# Nanobody variants against YaaA

A phenylalanine on a helix of the target, the S4 domain-containing protein YaaA from Bacillota, marked the site for this nanobody. It formed a hydrophobic patch with nearby loop and strand residues, bordered by asparagines and glutamates. All structures and binding outcomes here were predicted by computation, and none came from an assay.

Target sequence: MVKIKGEYITLGQLLKKEGLIAAGGETRFFIENNLIKVNNELETRRGKKLFDGDVVEINSEKFVIKNED

Starting nanobody: QWQLVESGGGLVQAGGSLRLSCTASGRTSGLFVAGWYRQTAGNEREWVAYIDVLGNTKYADSVKGRFTISRDNAKNTVYLQMNSLKPEDTAVYYCAAARFFFPGMLRGSKFSSWGQGTPVTVSS

The two are predicted to dock like this:
């Protein structure tokens, strides 16, 4: 579960929040070199909005988005 | 995360070939990023090759055209095919694995698991 405070988090923000990148400048490199799916569909956009209940899979690791409520 | 076991090392004549294997074991299944490194006594580990989960490969200049990294995901195994071996390829070869490919991994950082190494000796 990845807990978020607002309505959504972007894919780039998720990568930073989970410690997969140190800064926004690393986002493009990470997306180009890892297999990322959102709800089983390939995703390559750093600005993709991820809402409560969305499932992000990176390679074989799953991250489920959840509001903090 | 992974327990990695290298195999396939040994003694070989210059110009010969060896295939190294790195098998991941434990509870982990799925895709992983892998790299091969080598080390001679008194020196730091030198990057040799990597393969990412998309199948992209990259090689150190010293091995391009002679070494091929590949993977068999059904067996959780990564291979390093070493052809046209030279005495300067003599080293202990290590595999490394990670769940993700991070910036900086070509410099040997951020791998989560390393094997114990398999010695390769290339005689003239």

Numbering is sequential along each chain and follows no antibody scheme. In the starting model, the binder's F100 and F102, both in CDR3, met that phenylalanine, target F30, along with target L20. Binder F101 and P103 lay against target F29, and binder R99 formed a salt bridge with target E61. CDR1 reached target N59 and S60, while CDR2 rested on target N34, L35 and N59. Each variant was made from the working design, the best one so far, which at first was this starting nanobody.

## F100V

Judged against the working design, F100V in CDR3 diminished predicted binding. The phenylalanine had packed against target L20, F30, I58, E61 and F63, whereas the valine variant could not be placed reliably on the target. A short, branched side chain probably could not span that patch.

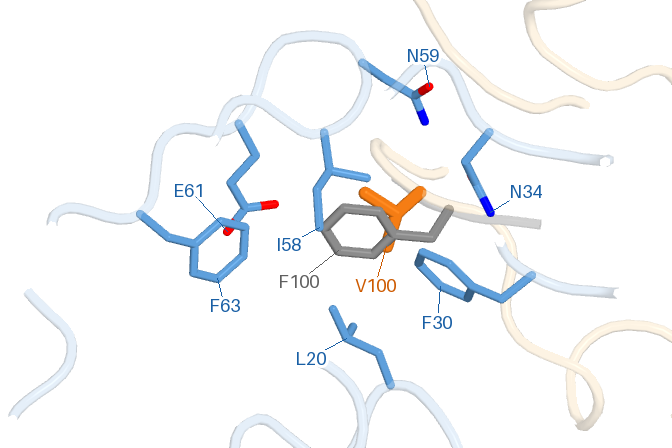
F100V, with the old side chain in gray, the new one in orange and target residues, including L20, F30, I58 and F63, in blue. Dashes in these pictures mark polar contacts in a single prediction; only those that persist from model to model count as bonds in the text.

## S29N

After S29N in CDR1, predicted affinity stayed about level. Serine and asparagine both only grazed target S60, so this exchange of small polar side chains apparently had little to act on.

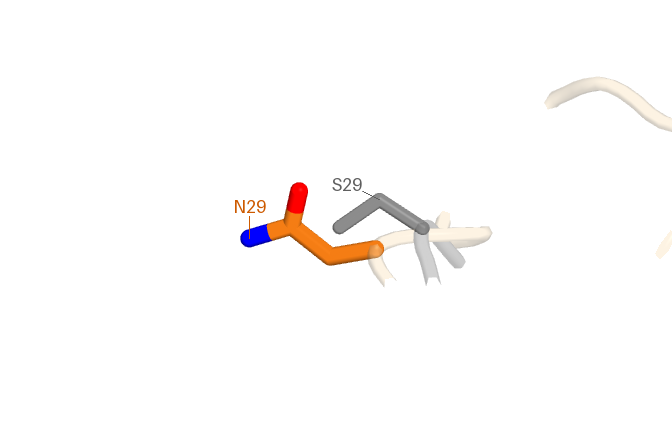
S29N, with no target residue near enough to be drawn.

## F100M

F100M made for a worse predicted binder. No dependable model of the complex emerged to show what became of the ring's contacts around target F30 and F63. Methionine is hydrophobic and fairly long, but it is flexible and has no flat face, which suggests that shape mattered as well as greasiness.

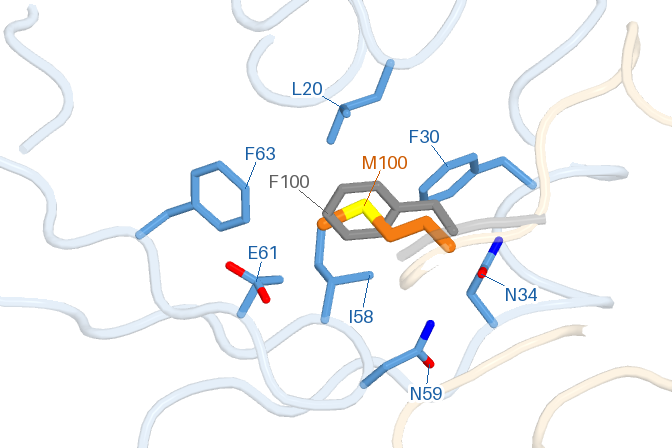
F100M among target residues including L20, F30, I58 and F63.

## L54K

With L54K in CDR2, the binder was predicted to hold the target about as firmly. Leucine had rested against target L35, while lysine hydrogen-bonded to the backbone of target I31 and N34, near the end of the helix. The polar contacts may have offset the lost packing. The change was not kept.

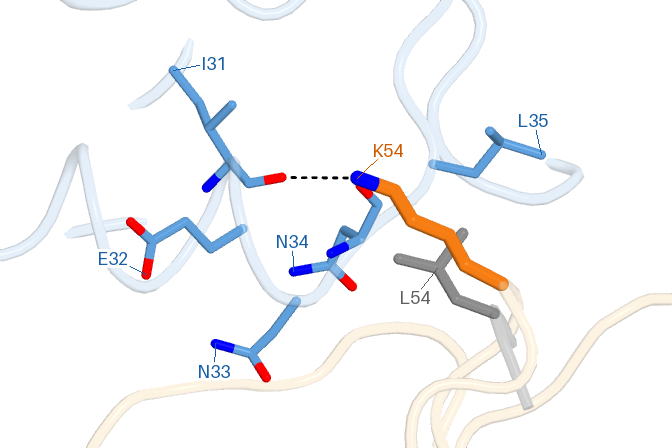
L54K beside target I31, E32, N33, N34 and L35.

## S29H

Compared with the working design, S29H left predicted binding essentially unchanged. Histidine brought a ring to this CDR1 position but, like serine, only skimmed target S60, as might be expected at the rim of an interface.

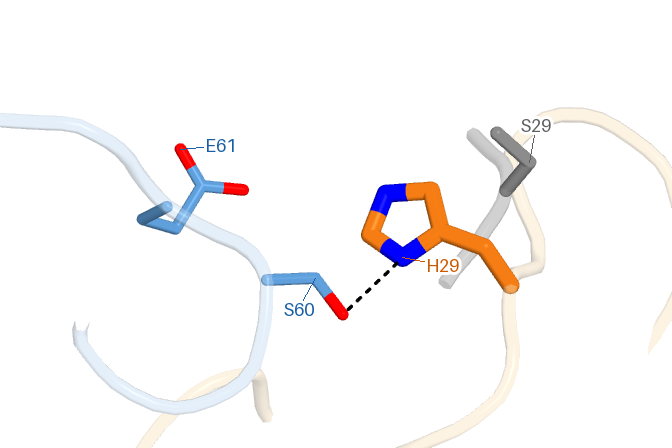
S29H near target S60 and E61.

## L54S

Computed affinity was roughly maintained after L54S. Serine hardly reached target L35, where leucine had packed, and binder L31 also lost its contact with target N59. At this stage, neither contact appeared to be essential.

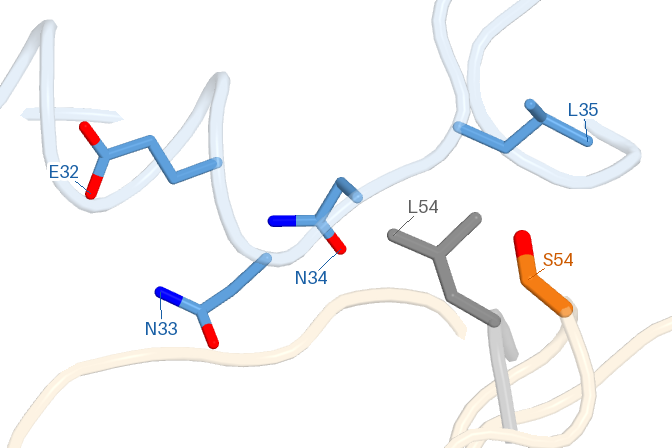
L54S beside target E32, N33, N34 and L35.

## F101W

F101W in CDR3 gave a binder of about the same predicted strength. Tryptophan preserved the packing against target F29 and N33 and the backbone hydrogen bond to target N34. Elsewhere, binder D52 settled against target N33, and binder N56 gained a hydrogen bond to the backbone of target E32. These additions brought no clear benefit, and phenylalanine stayed.

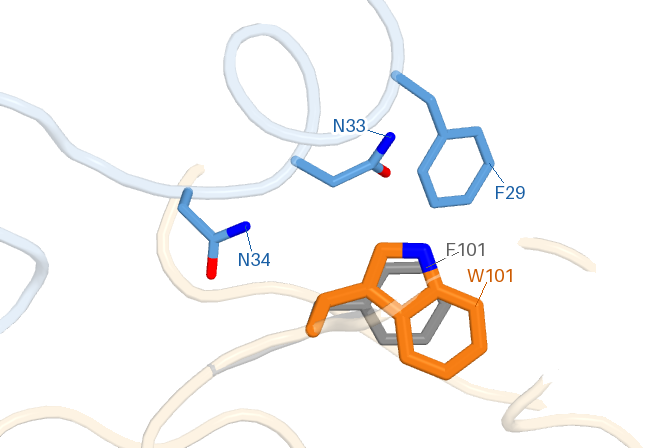
F101W with target F29, N33 and N34.

## V53Y

With V53Y in CDR2, the binder was expected to hold the target less firmly. Valine had fitted against target N34 and N59, but the tyrosine variant yielded no trustworthy binding arrangement. The much larger ring may have lacked room between those loop residues.

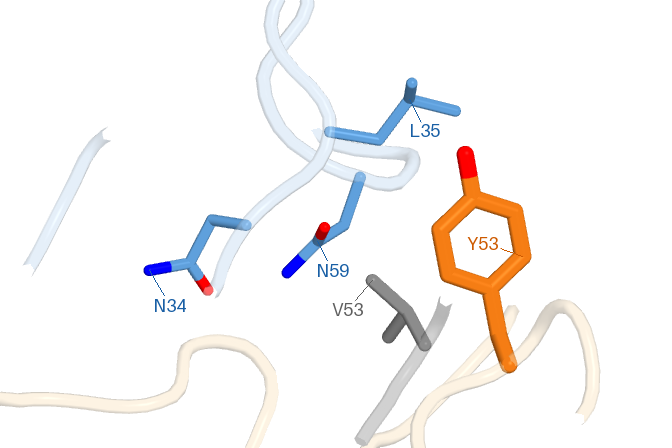
V53Y with target N34, L35 and N59.

## G30L

Set against the working design, G30L in CDR1 made no appreciable difference to predicted binding. Glycine had only brushed target S60, and leucine did no more. The added hydrophobic side chain seemingly found nothing on the target to bury itself against.

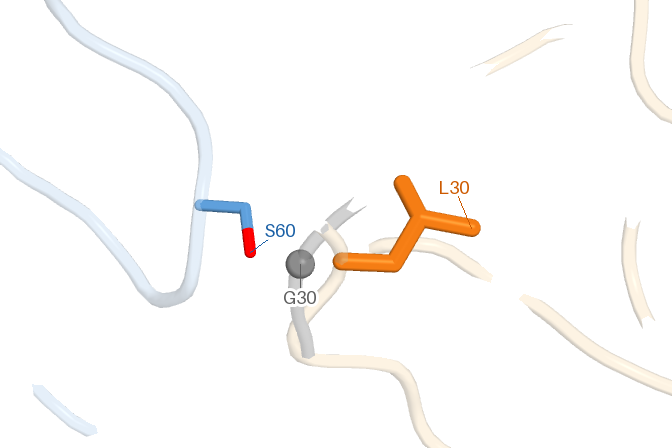
G30L near target S60.

## L106D

Predicted affinity improved with L106D in CDR3. Neither leucine nor aspartate kept up a contact with the target, so the contacts did not explain the gain. Replacing a hydrophobic side chain with a charged one might have influenced the conformation of the loop. L106D was carried forward into the working design.

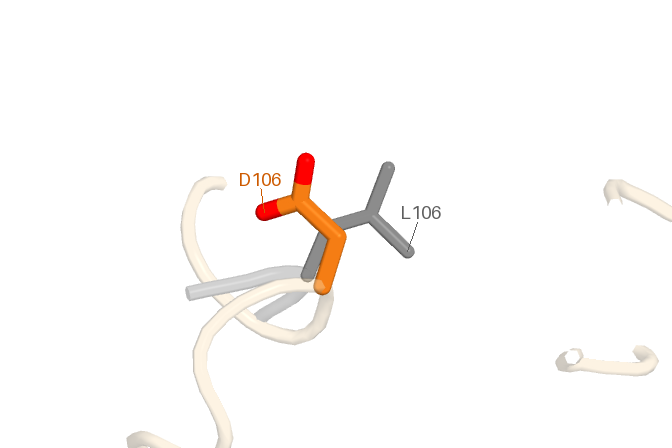
L106D, with no target residue close enough to show.

## F100S

F100S made for a far worse binder in the predictions. Where phenylalanine had bridged target L20, F30, I58 and F63, serine offered only a small polar group, and the complex could not be modelled with confidence. The likely cost was leaving the hydrophobic patch without a partner.

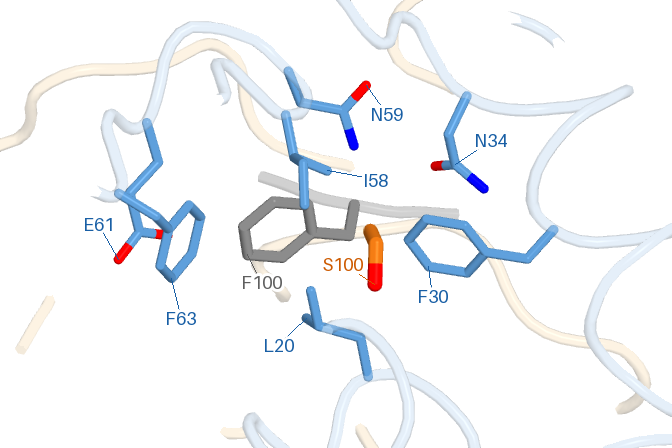
F100S among target residues including L20, F30, I58 and F63.

## D52S

With D52S in CDR2, the modelled binder held the target more firmly. Both residues made only glancing contact with target N33, and binder V53 lost its packing against target N34, so no added contact accounted for the result. A smaller, uncharged residue may have sat more comfortably near the acidic target E32. D52S joined L106D in the working design.

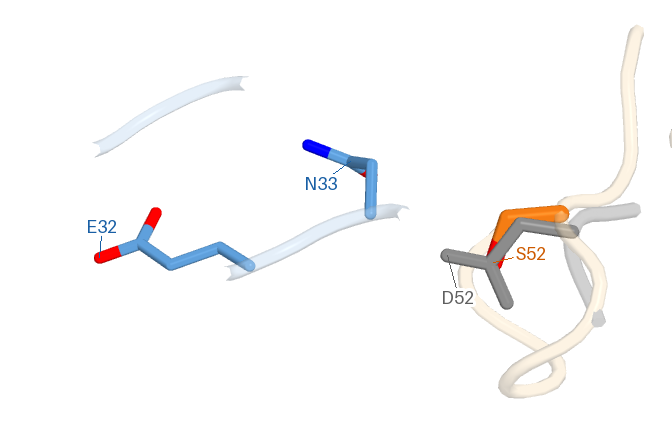
D52S near target E32 and N33.

## F100A

Judged against the updated working design, F100A sharply diminished predicted binding. Alanine removed the ring that had reached from target F30 in the helix to target I58 and F63 in the strands, and no reliable placement was found. A methyl group, although nonpolar, was presumably much too small to substitute.

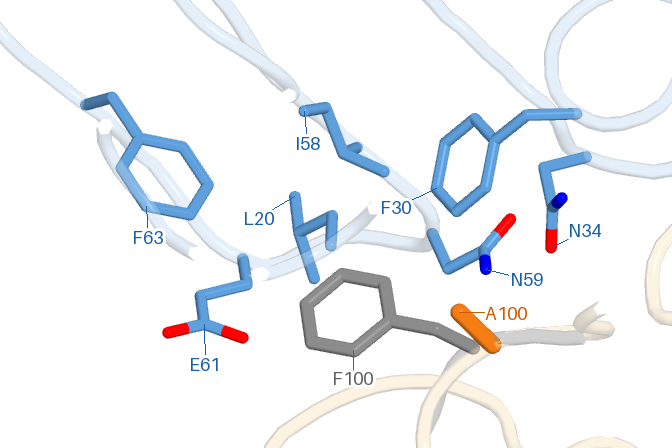
F100A among target residues including L20, F30, I58 and F63.

## P103L

Modelled affinity held about steady after P103L in CDR3. Leucine lay against target E26 and F29 just as proline had, suggesting that this contact did not depend on proline's rigid ring. The working design kept proline.

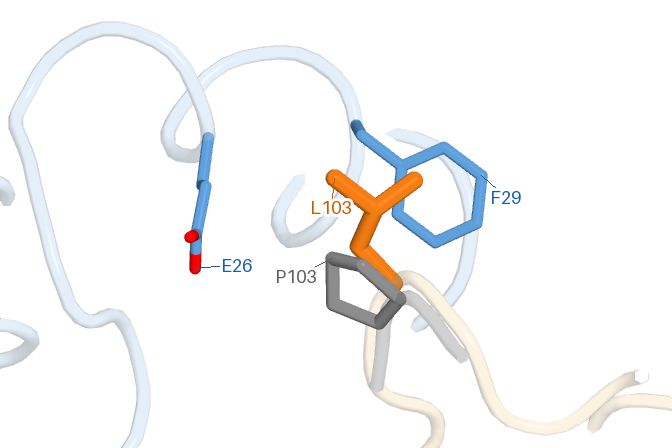
P103L with target E26 and F29.

## L54H

L54H produced a weaker predicted binder. By this point, leucine lay along target N33, N34 and L35. Histidine kept those contacts and added a hydrogen bond to the backbone of target N34, while binder V53 regained its packing on that residue. The contacts alone did not explain the decline, though partly burying a polar ring may have cost more than the bond returned.

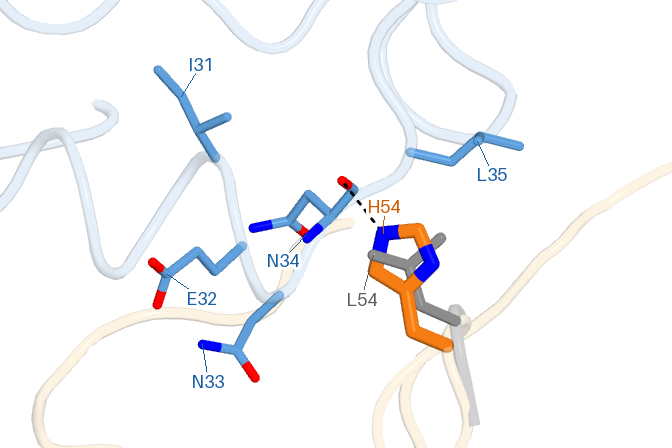
L54H beside target I31, E32, N33, N34 and L35.

## F111Y

With F111Y in CDR3, the binder was predicted to hold the target far more firmly. The change added only a hydroxyl group, and neither ring made lasting contact with the target. Support for the binding shape of CDR3 is one possibility, but the contacts left the cause open. F111Y was carried forward alongside D52S and L106D.

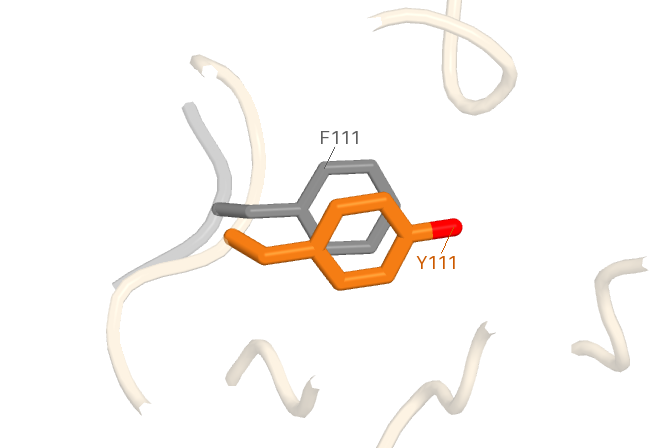
F111Y, with no target residue within drawing range.

## F100L

Relative to that working design, F100L greatly reduced computed binding. Leucine still reached target I58 but lost target L20, F30, E61 and F63. The surroundings shifted too: binder L31 gained contact with target L35 as binder V53 lost it, and binder S52 and P103 settled against target N33 and E26, respectively. These gains apparently could not replace the broad aromatic contact.

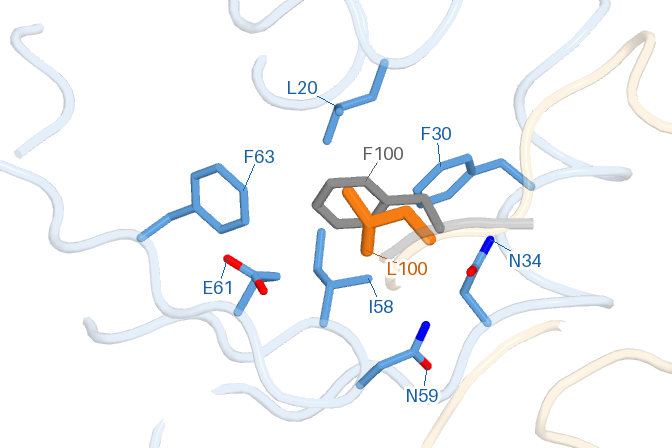
F100L among target residues including L20, F30, I58, E61 and F63.

## L54Q

Predicted affinity fell steeply with L54Q. Glutamine packed against target N34 and L35 and hydrogen-bonded to the backbone of target N34, but lacked leucine's contact with target N33. Lysine and serine had been tolerated in the starting design, so leucine may have become more valuable once it covered a wider stretch of the target.

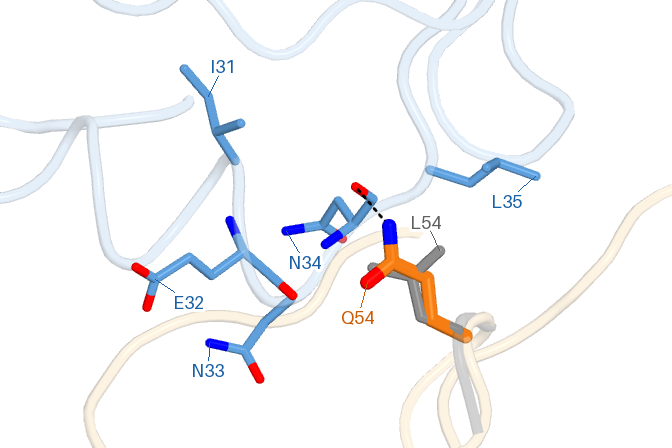
L54Q beside target I31, E32, N33, N34 and L35.

## S52M

S52M in CDR2 made for a much poorer predicted binder. Methionine pressed against target N33, which serine had scarcely reached. At the same time, binder L54 lost its contact with target N33, and binder N56 lost its hydrogen bonds to that residue and to the backbone of target E32. The long side chain probably displaced its neighbours from the end of the helix.

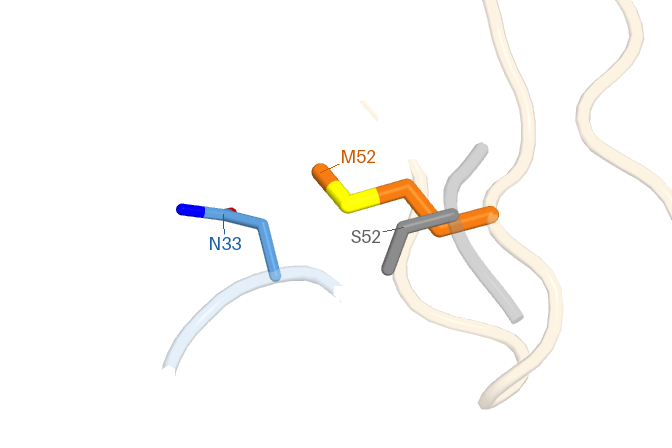
S52M next to target N33.

## D52S, L106D and F111Y together

The best design overall carried D52S, L106D and F111Y. It was predicted to bind far better than the starting nanobody, and its interface was modelled with confidence.

Final nanobody: QWQLVESGGGLVQAGGSLRLSCTASGRTSGLFVAGWYRQTAGNEREWVAYISVLGNTKYADSVKGRFTISRDNAKNTVYLQMNSLKPEDTAVYYCAAARFFFPGMDRGSKYSSWGQGTPVTVSS

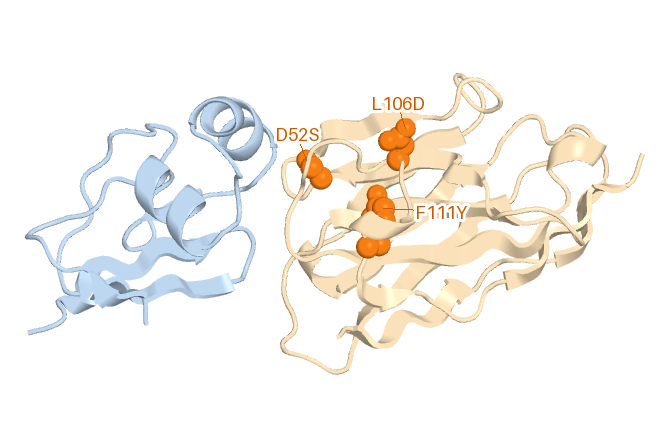
The whole final complex, with the target in pale blue, the binder in pale orange and the side chains changed by D52S, L106D and F111Y as orange spheres.

## What YaaA wants from a binder

Above all, the predictions favored phenylalanine at binder position 100, spread across target L20, F30, I58, E61 and F63. Valine, methionine, leucine, serine and alanine all fared worse, and no other aromatic residue was tried. Around it, binder F102 shared the hydrophobic patch, R99 paired with target E61, and F101 and P103 covered target F29. Tryptophan at 101 and leucine at 103 were tolerated without benefit.

In CDR2, the predictions favored a small, neutral serine at 52, compact valine over tyrosine at 53 and, in the later designs, leucine at 54. In the final model, binder N56 hydrogen-bonded to target N33 and the backbone of target E32. Changes to avoid were bulk at 52 or 53, and histidine or glutamine at 54, even though both offered a new hydrogen bond.

In CDR1, binder L31 supplied the contact with target N59 and S60, while the changes tried at binder positions 29 and 30 made little difference. The predictions also favored aspartate at binder position 106 and especially tyrosine at 111, neither of which steadily touched the target, so CDR3 residues outside the contact surface deserve attention too.